User: How does this minibinder sit on its target, a condensation domain-containing protein from Mycolicibacterium mucogenicum?

Starting design: MKLKEAIEILKKYPKYMELWIILYFPNSKPKAVEEYLIFDFDDDDFDVEMEIGEDYIIIKLKEKK

Target: MADHRAEAATQSLIRRLDLSEEVYASFGSFVGYCVRTAGRIDVAAMTRALAQLRSCYPVLATRIVPLGNGRHAMTAERDDADPTYVTVTSGRGSPPVRGLTMRQQDQVCAVHIAEGEGETTVAFFTHHSVADGQHSLVLLTQLWSMYTDIVAGRPSPAVAPHPYPESAEALLLARGYLDADRAH

This is the structural model for those sequences.
């Protein structure tokens, strides 16, 4: 379907980005936290852990899409798109930047696994507009916790999904004027 | 992310985990180099190591000997 998702993207709009978020969107920038482990990663378990994390934090299942005027919007995951969230490469060498292909219009998070001889490097990426550095650390910790639970065969607790975060601009407006602005 | 913020995050993790920060910029030339100019970092316990590529910056701390 040529241009087939322009109308669907409008229907799936969550919100427009604010000015601070537009800086990150202009570069398409991601922040990755990379750790080295002594053993191999269970890729199926990591895939399930990241899917579970995205269900707990729906913002991780969004996209950053252009609006045509240099601005961007956050939209929901498309039904016909299924980006690869966990990727694996083999070989010794540099930290796991080789072969990165993620783009903000396709996904806002990813795990990249670089397998070497006796060591594995795991990088968890988030788009800077959906998580700052401190929030990304919280997400990283939860991802690894979910991974270890899955590998150990422990059940996942049922957790209500977190709401989509508001922009800083919207939070300031709502915080000062919530009762006066109910009609908006 | 600013260089100083990245360094503070890395100091929070135990060195046996070898945590690194990767900044990835697929849409632009390495403008990150211009924003993350290498500062003289002087810390008694750690050196900053950086690898700067066309569309990424890798930041890690290494213990001084």
């Amino acid at each position: 379907m040529a241009d087939h998702r322009a109308e669907a993207a409008t229907q799936s709009l969550i919100r427009r980005l604010d000015l601070s978020e537009e800086v990150y969107a202009s570069f398409g920038s991601f922040v990755g936290y990379c750790v080295r482990t002594a053993g191999r990663i269970d890729v199926a378990a990591m895939t399930r852990a990241l899917a579970q994390l995205r269900s707990c934090y729906p913002v991780l299942a969004t996209r950053i899409v252009p609006l045509g005027n240099g601005r961007h919007a956050m939209t929901a995951e498309r039904d016909d798109a299924d980006p690869t969230y966990v990727t694996v490469t083999s070989g010794r060498g540099s930290p796991p930047v080789r072969g990165l292909t993620m783009r903000q219009q396709d996904q806002v998070c990813a795990v990249h696994i670089a397998e070497g001889e006796g060591e594995t490097t795991v990088a968890f990426f988030t788009h800077h507009s959906v998580a700052d550095g401190q929030h990304s650390l919280v997400l990283l910790t939860q991802l690894w916790s979910m991974y270890t639970d899955i590998v150990a065969g422990r059940p996942s607790p049922a957790v209500a999904p977190h709401p989509y975060p508001e922009s800083a601009e919207a939070l300031l407006l709502a915080r000062g004027y919530l009762d006066a602005d109910r009609a908006h | 992310m600013k260089l100083k913020e990245a360094i503070e995050i890395l100091k929070k993790y135990p060195k046996y985990m070898e945590l690194w920060i990767i900044l990835y910029f697929p849409n632009s030339k390495p403008k990150a180099v211009e924003e993350y100019l290498i500062f003289d970092f002087d810390d008694d316990d750690f050196d900053v190591e950086m690898e700067i590529g066309e569309d990424y910056i890798i930041i890690k701390l290494k213990e001084k000997k």

Advisor: Its first strand pairs with a target strand, binder Trp20, Ile22 and Tyr24 making backbone hydrogen bonds with target Cys34, Gly32 and Phe30. Its first helix rests against target Leu137. All structures and binding effects here are computed estimates, untested by experiment. Each round builds on the best design so far.

User: What does mutating binder proline 26 to arginine do?

Advisor: It is predicted to impair binding severely. Pro26 lies against target Gly28 and Arg103, while the variant has no reliable placement. Arginine may loosen the loop and repel Arg103.

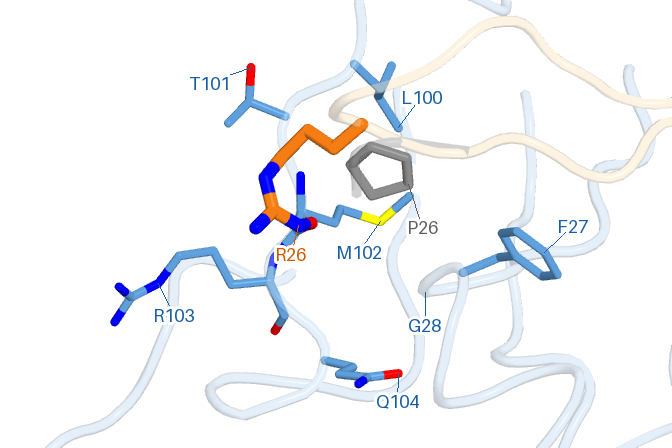
Proline 26 to arginine, old side chain gray and new orange, with target residues including Gly28 and Arg103 in blue. The close-ups each come from a single predicted structure, whose polar contacts are dashed; the discussion ignores those that don't recur across predictions.

User: And tyrosine 24 to asparagine with proline 26 to tyrosine?

Advisor: The pair is predicted to be very damaging. Binder Tyr24 ordinarily touches target Phe30, Leu100 and Met102, a hydrophobic patch asparagine would probably cover poorly. No convincing complex emerges, and either mutation could be responsible.

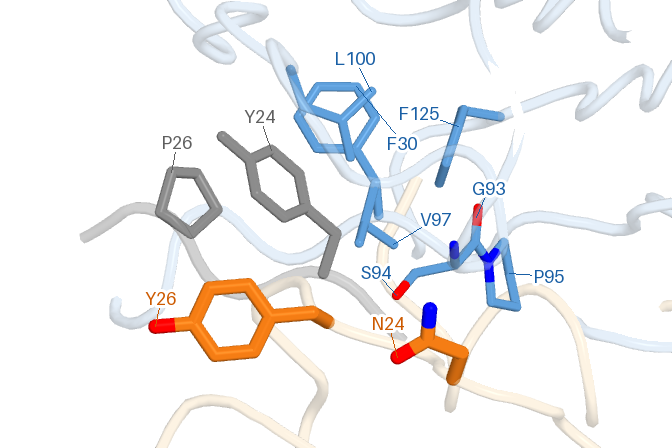
Tyrosine 24 to asparagine and proline 26 to tyrosine, overlaid near target Phe30 and Leu100.

User: Leucine 19 to lysine with isoleucine 22 to arginine?

Advisor: Binding is predicted to be greatly impaired. Binder Leu19 meets target Tyr33, and binder Ile22 nestles among target Cys34, Pro96, Val97 and Phe125. Burying charges there could explain the lack of a settled pose.

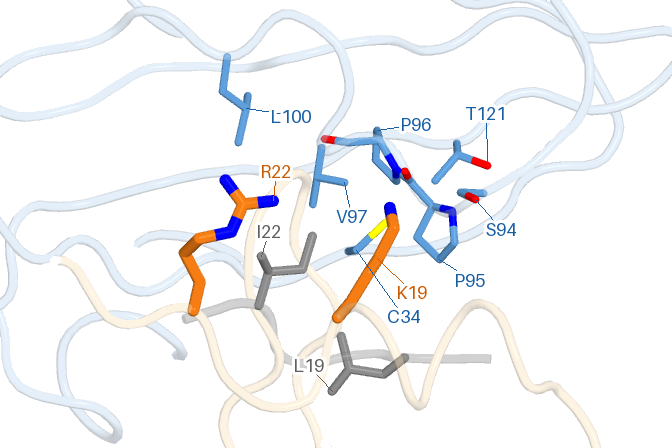
Leucine 19 to lysine and isoleucine 22 to arginine, overlaid near target Cys34 and Val97.

User: What about methionine 1 to isoleucine, isoleucine 9 to valine, tyrosine 13 to alanine and lysine 31 to histidine?

Advisor: Together they are predicted to be tolerated, without benefit, and are not kept. The binder shifts: its Ile1 reaches target Leu137 and Val138, while its Val9 and Ala13 trade Leu137 for target Thr141 and Trp144, respectively. Position 31 stays unengaged. Lost contacts with target Val97 and Thr121 may offset the gains.

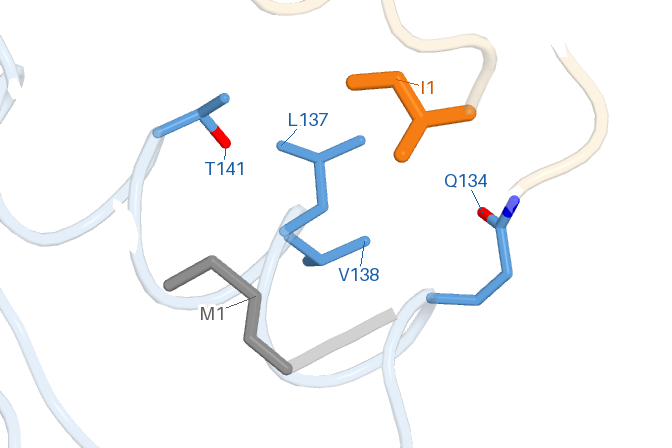
Methionine 1 to isoleucine, overlaid near target Leu137 and Val138.

User: Glutamate 18 to tryptophan?

Advisor: This is predicted to be highly damaging. It removes the salt bridge to target Arg36 and adds bulk, either of which may explain why the binder finds no clear position.

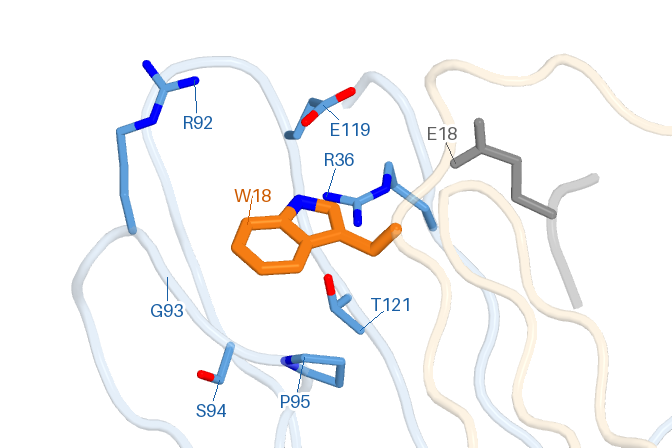
Glutamate 18 to tryptophan, overlaid near target Arg36.

User: How does proline 26 to glutamate fare?

Advisor: It is predicted to impair binding sharply, leaving no dependable pose. Both charges fare badly beside target Arg103, so proline's shape and rigidity probably matter more than charge.

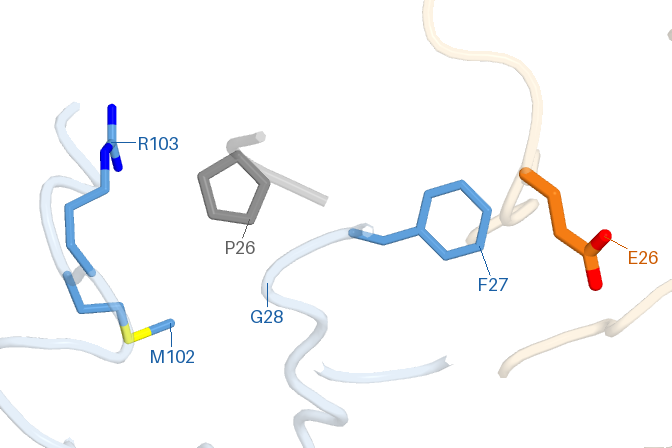
Proline 26 to glutamate, overlaid near target Gly28 and Arg103.

User: Isoleucine 22 to tyrosine?

Advisor: That mutation is predicted to be severely damaging. The variant's contacts are uncertain, but the hydrophobic site around target Cys34 and Phe125 may have no room for a ring with a polar tip.

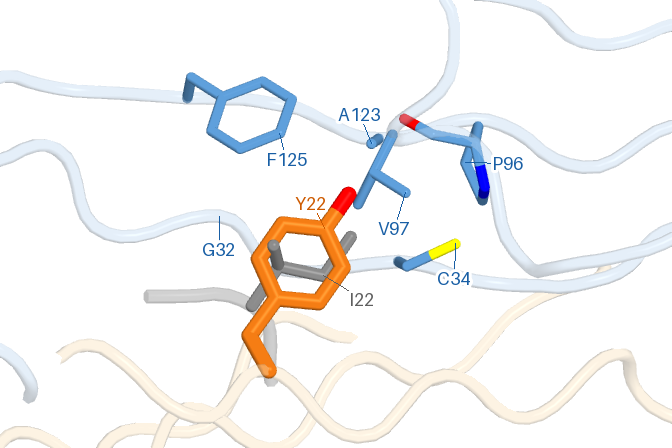
Isoleucine 22 to tyrosine, overlaid near target Cys34 and Phe125.

User: And isoleucine 58 to valine?

Advisor: Valine is predicted to be tolerated, with no gain. It touches target Pro95 instead of Val97, while binder Ile22 loses target Pro96. The starting design stays.

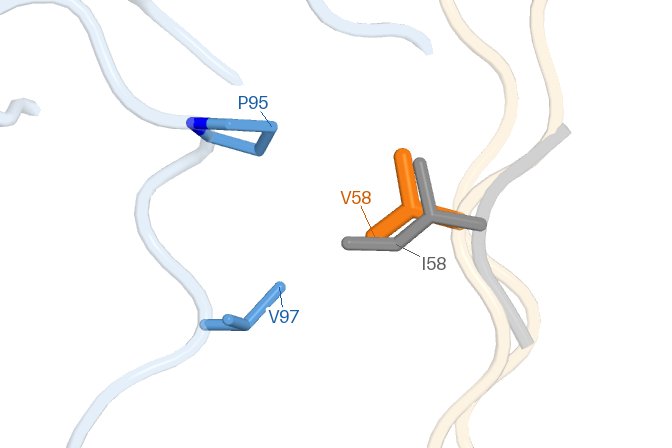
Isoleucine 58 to valine, beside target Pro95 and Val97.

User: Glutamate 18 to aspartate with isoleucine 21 to methionine?

Advisor: Predicted binding is about unchanged, so neither is adopted. Asp18 retains the salt bridge to target Arg36 and adds a backbone hydrogen bond, and Met21 still meets target Tyr33. Preserving charge and hydrophobicity seems sufficient here.

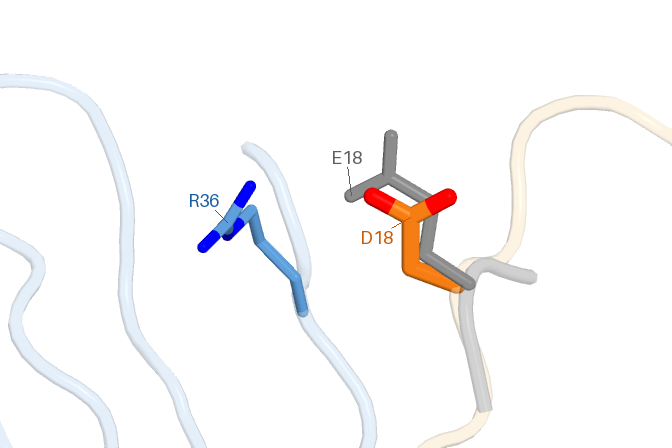
Glutamate 18 to aspartate, beside target Arg36.

User: What about glutamate 5 to glycine with glutamate 18 to phenylalanine?

Advisor: They are predicted to impair binding. Phe18 only grazes target Arg36, without a salt bridge, and Gly5 has no stable contact. The binder shifts, its first helix losing contacts with target Tyr33, Gly133 and Leu137. The two effects cannot be separated.

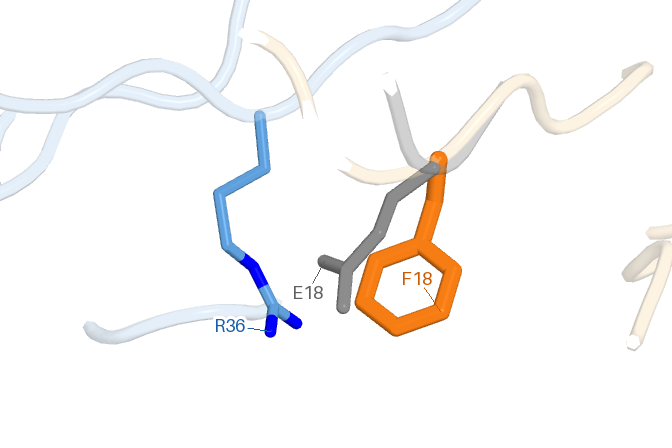
Glutamate 18 to phenylalanine, beside target Arg36.

User: Glutamate 18 to lysine, leucine 19 to phenylalanine, lysine 31 to proline and glutamate 35 to arginine?

Advisor: This set is predicted to be very damaging, with no credible docking. Lys18 may repel target Arg36, and Phe19 may crowd target Tyr33. Binder positions 31 and 35 start without steady contacts, though proline could disrupt their helix.

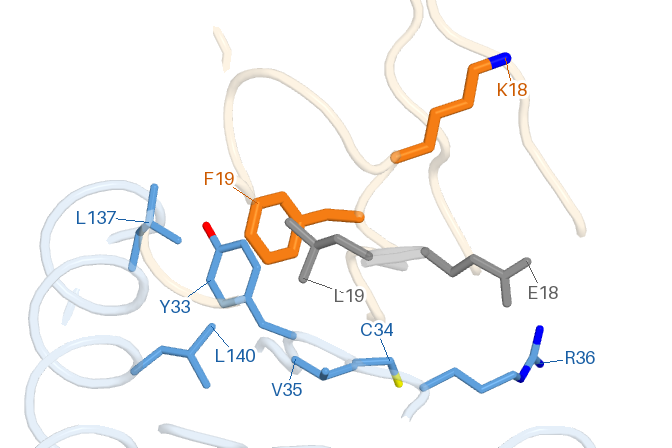
Glutamate 18 to lysine and leucine 19 to phenylalanine, near target Tyr33 and Arg36.

User: Glutamate 18 to arginine, isoleucine 21 to glutamine, phenylalanine 25 to tyrosine and proline 26 to asparagine?

Advisor: These are predicted to impair binding heavily, leaving the pose unresolved. Possible causes include a positive charge facing target Arg36, a polar group against target Tyr33 and the loss of the binder's loop proline.

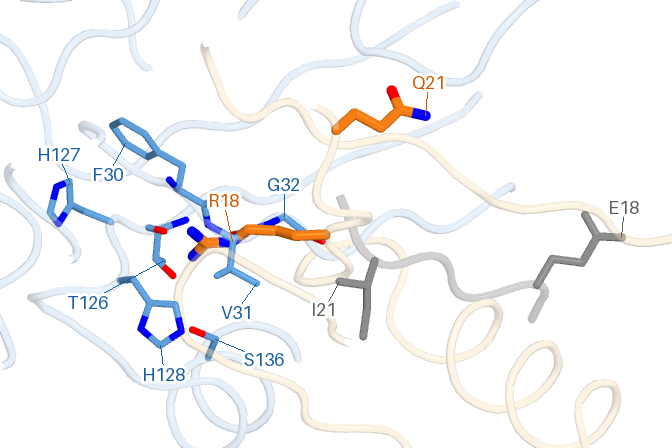
Glutamate 18 to arginine and isoleucine 21 to glutamine, overlaid with target Val31 and Gly32 in view.

User: What does leucine 19 to lysine do alone?

Advisor: It is predicted to be severely damaging even alone. No trustworthy pose remains, suggesting that target Tyr33 needs a nonpolar neighbor here.

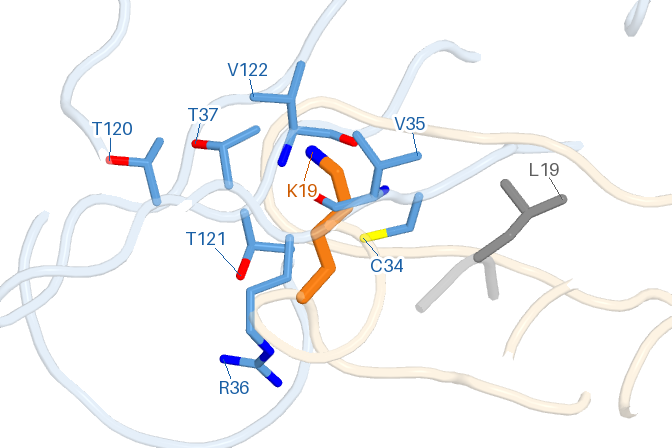
Leucine 19 to lysine, overlaid near target Cys34 and Val35.

User: Isoleucine 58 to phenylalanine?

Advisor: The ring is predicted to be tolerated, but brings no advantage and is dropped. Like valine, it contacts target Pro95 rather than Val97, so this position seems to accept hydrophobic groups of varied size.

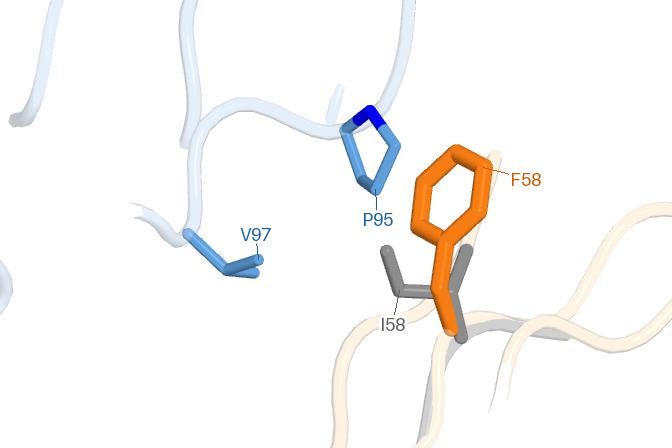
Isoleucine 58 to phenylalanine, beside target Pro95 and Val97.

User: Leucine 19 to tyrosine with glutamate 51 to leucine?

Advisor: The combination is predicted to be highly damaging, and its placement is unclear. Binder Glu51 only brushes target Pro95, so crowding of target Tyr33 by the new tyrosine is a plausible but unproven cause.

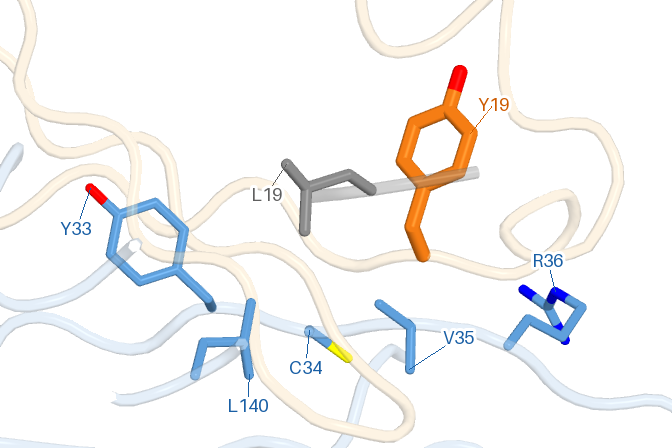
Leucine 19 to tyrosine, overlaid near target Tyr33 and Val35.

User: And glutamate 5 to alanine?

Advisor: It is predicted to improve binding greatly, giving a new best design so far. Glu5 only skims target Gly133, and Ala5 has no lasting contact. The binder shifts, its Met1 gaining target Leu137, Val138 and Thr141 as its Ile9 leaves target Tyr33, Gly133 and Leu137. Alanine may stabilize the helix or remove an awkward charge, but the contacts alone do not explain so large a gain.

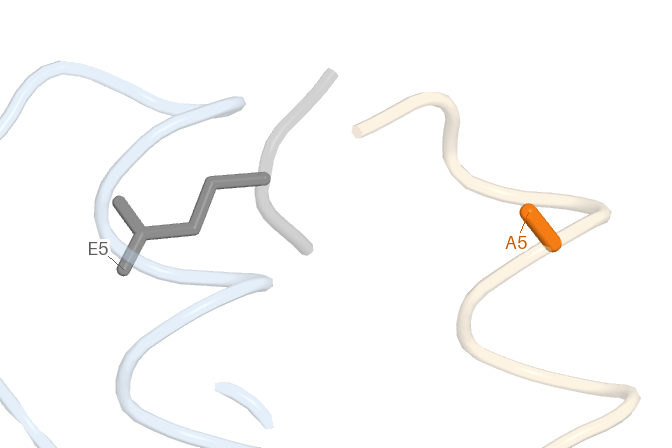
Glutamate 5 to alanine, with the old binder overlaid on the new pose and no target residue close enough to draw.

User: With Ala5 kept, what about proline 14 to valine and lysine 65 to glutamine?

Advisor: The pair is predicted to be advantageous and carries forward. Unlike the proline, Val14 settles against target Thr37 and Trp144. Binder Leu10 gains target Leu140, and binder Tyr13 exchanges target Thr37 and Tyr147 for Ser145. Position 65 remains unengaged, so valine's hydrophobic contact is a plausible explanation, though it is not tested alone.

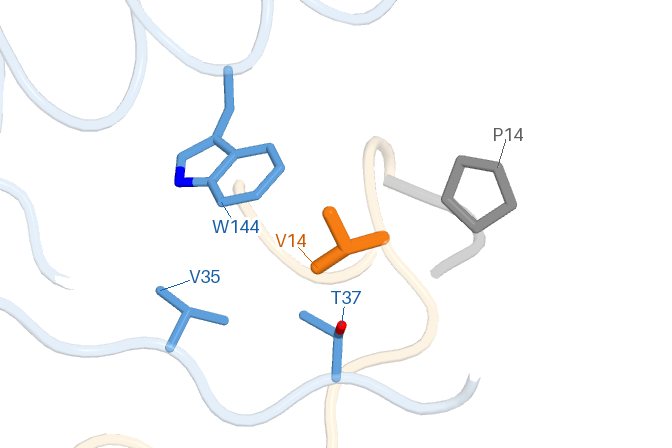
Proline 14 to valine, overlaid near target Thr37 and Trp144.

User: Tyrosine 13 to asparagine, phenylalanine 25 to leucine, leucine 37 to tyrosine and aspartate 40 to glutamate?

Advisor: This round is predicted to improve binding, and all four are kept. Asn13 stays against target Trp144 and hydrogen bonds to target Thr148 instead of Ser145. Leu25 rests on target Phe27 and Ser29, which phenylalanine only grazes.

Two previously unengaged positions on the second helix join in, perhaps through longer reach. Binder Tyr37 meets target Tyr24 and Phe27 and hydrogen bonds to Ser29, while binder Glu40 hydrogen bonds to target His128 and the Gly133 backbone. Contacts with target Arg103 are lost. No single mutation can take the credit.

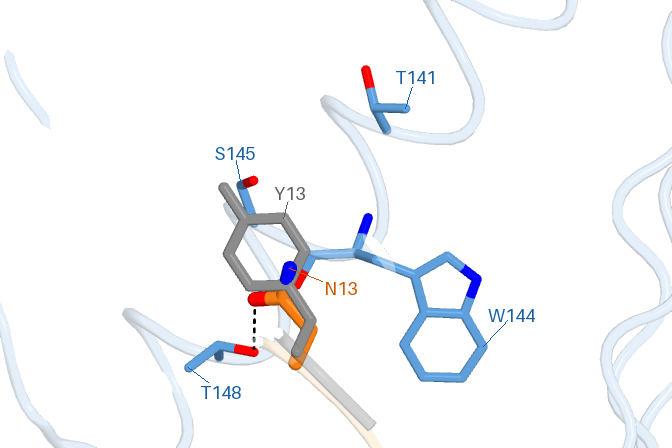
Tyrosine 13 to asparagine, near target Trp144, Ser145 and Thr148.

User: Which design is best overall?

Advisor: That seven-mutation design, which has a confidently modeled interface and is predicted to bind far better than the start: MKLKAAIEILKKNVKYMELWIILYLPNSKPKAVEEYYIFEFDDDDFDVEMEIGEDYIIIKLKEKQ

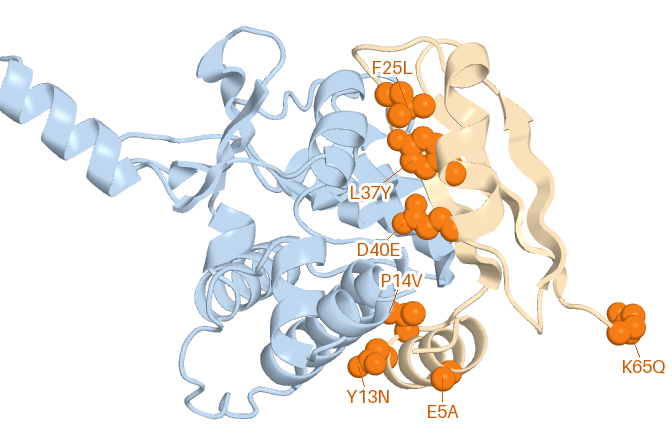
The final complex, target pale blue and binder pale orange, with side chains that differ from the start as orange spheres.

User: What does this target want from a binder?

Advisor: The predictions favor a strand paired along target Phe30 to Arg36. On the binder, that means an acid at 18 facing target Arg36, leucine at 19 against target Tyr33, isoleucine at 22 near target Phe125, and proline at 26 in the following loop. Binder Tyr24 also looks worth keeping for its aromatic contacts, while position 58 accepts several hydrophobic sizes.

Around that strand, they favor alanine at 5 and nonpolar contacts along the target helix from Leu137 to Trp144. Binder Val14, Asn13, Leu25, Tyr37 and Glu40 supply packing and hydrogen bonds, though they are supported only in combinations. The predictions argue against losing the acid at 18, putting positive charges or aromatic rings at 19 or 22, and replacing Pro26.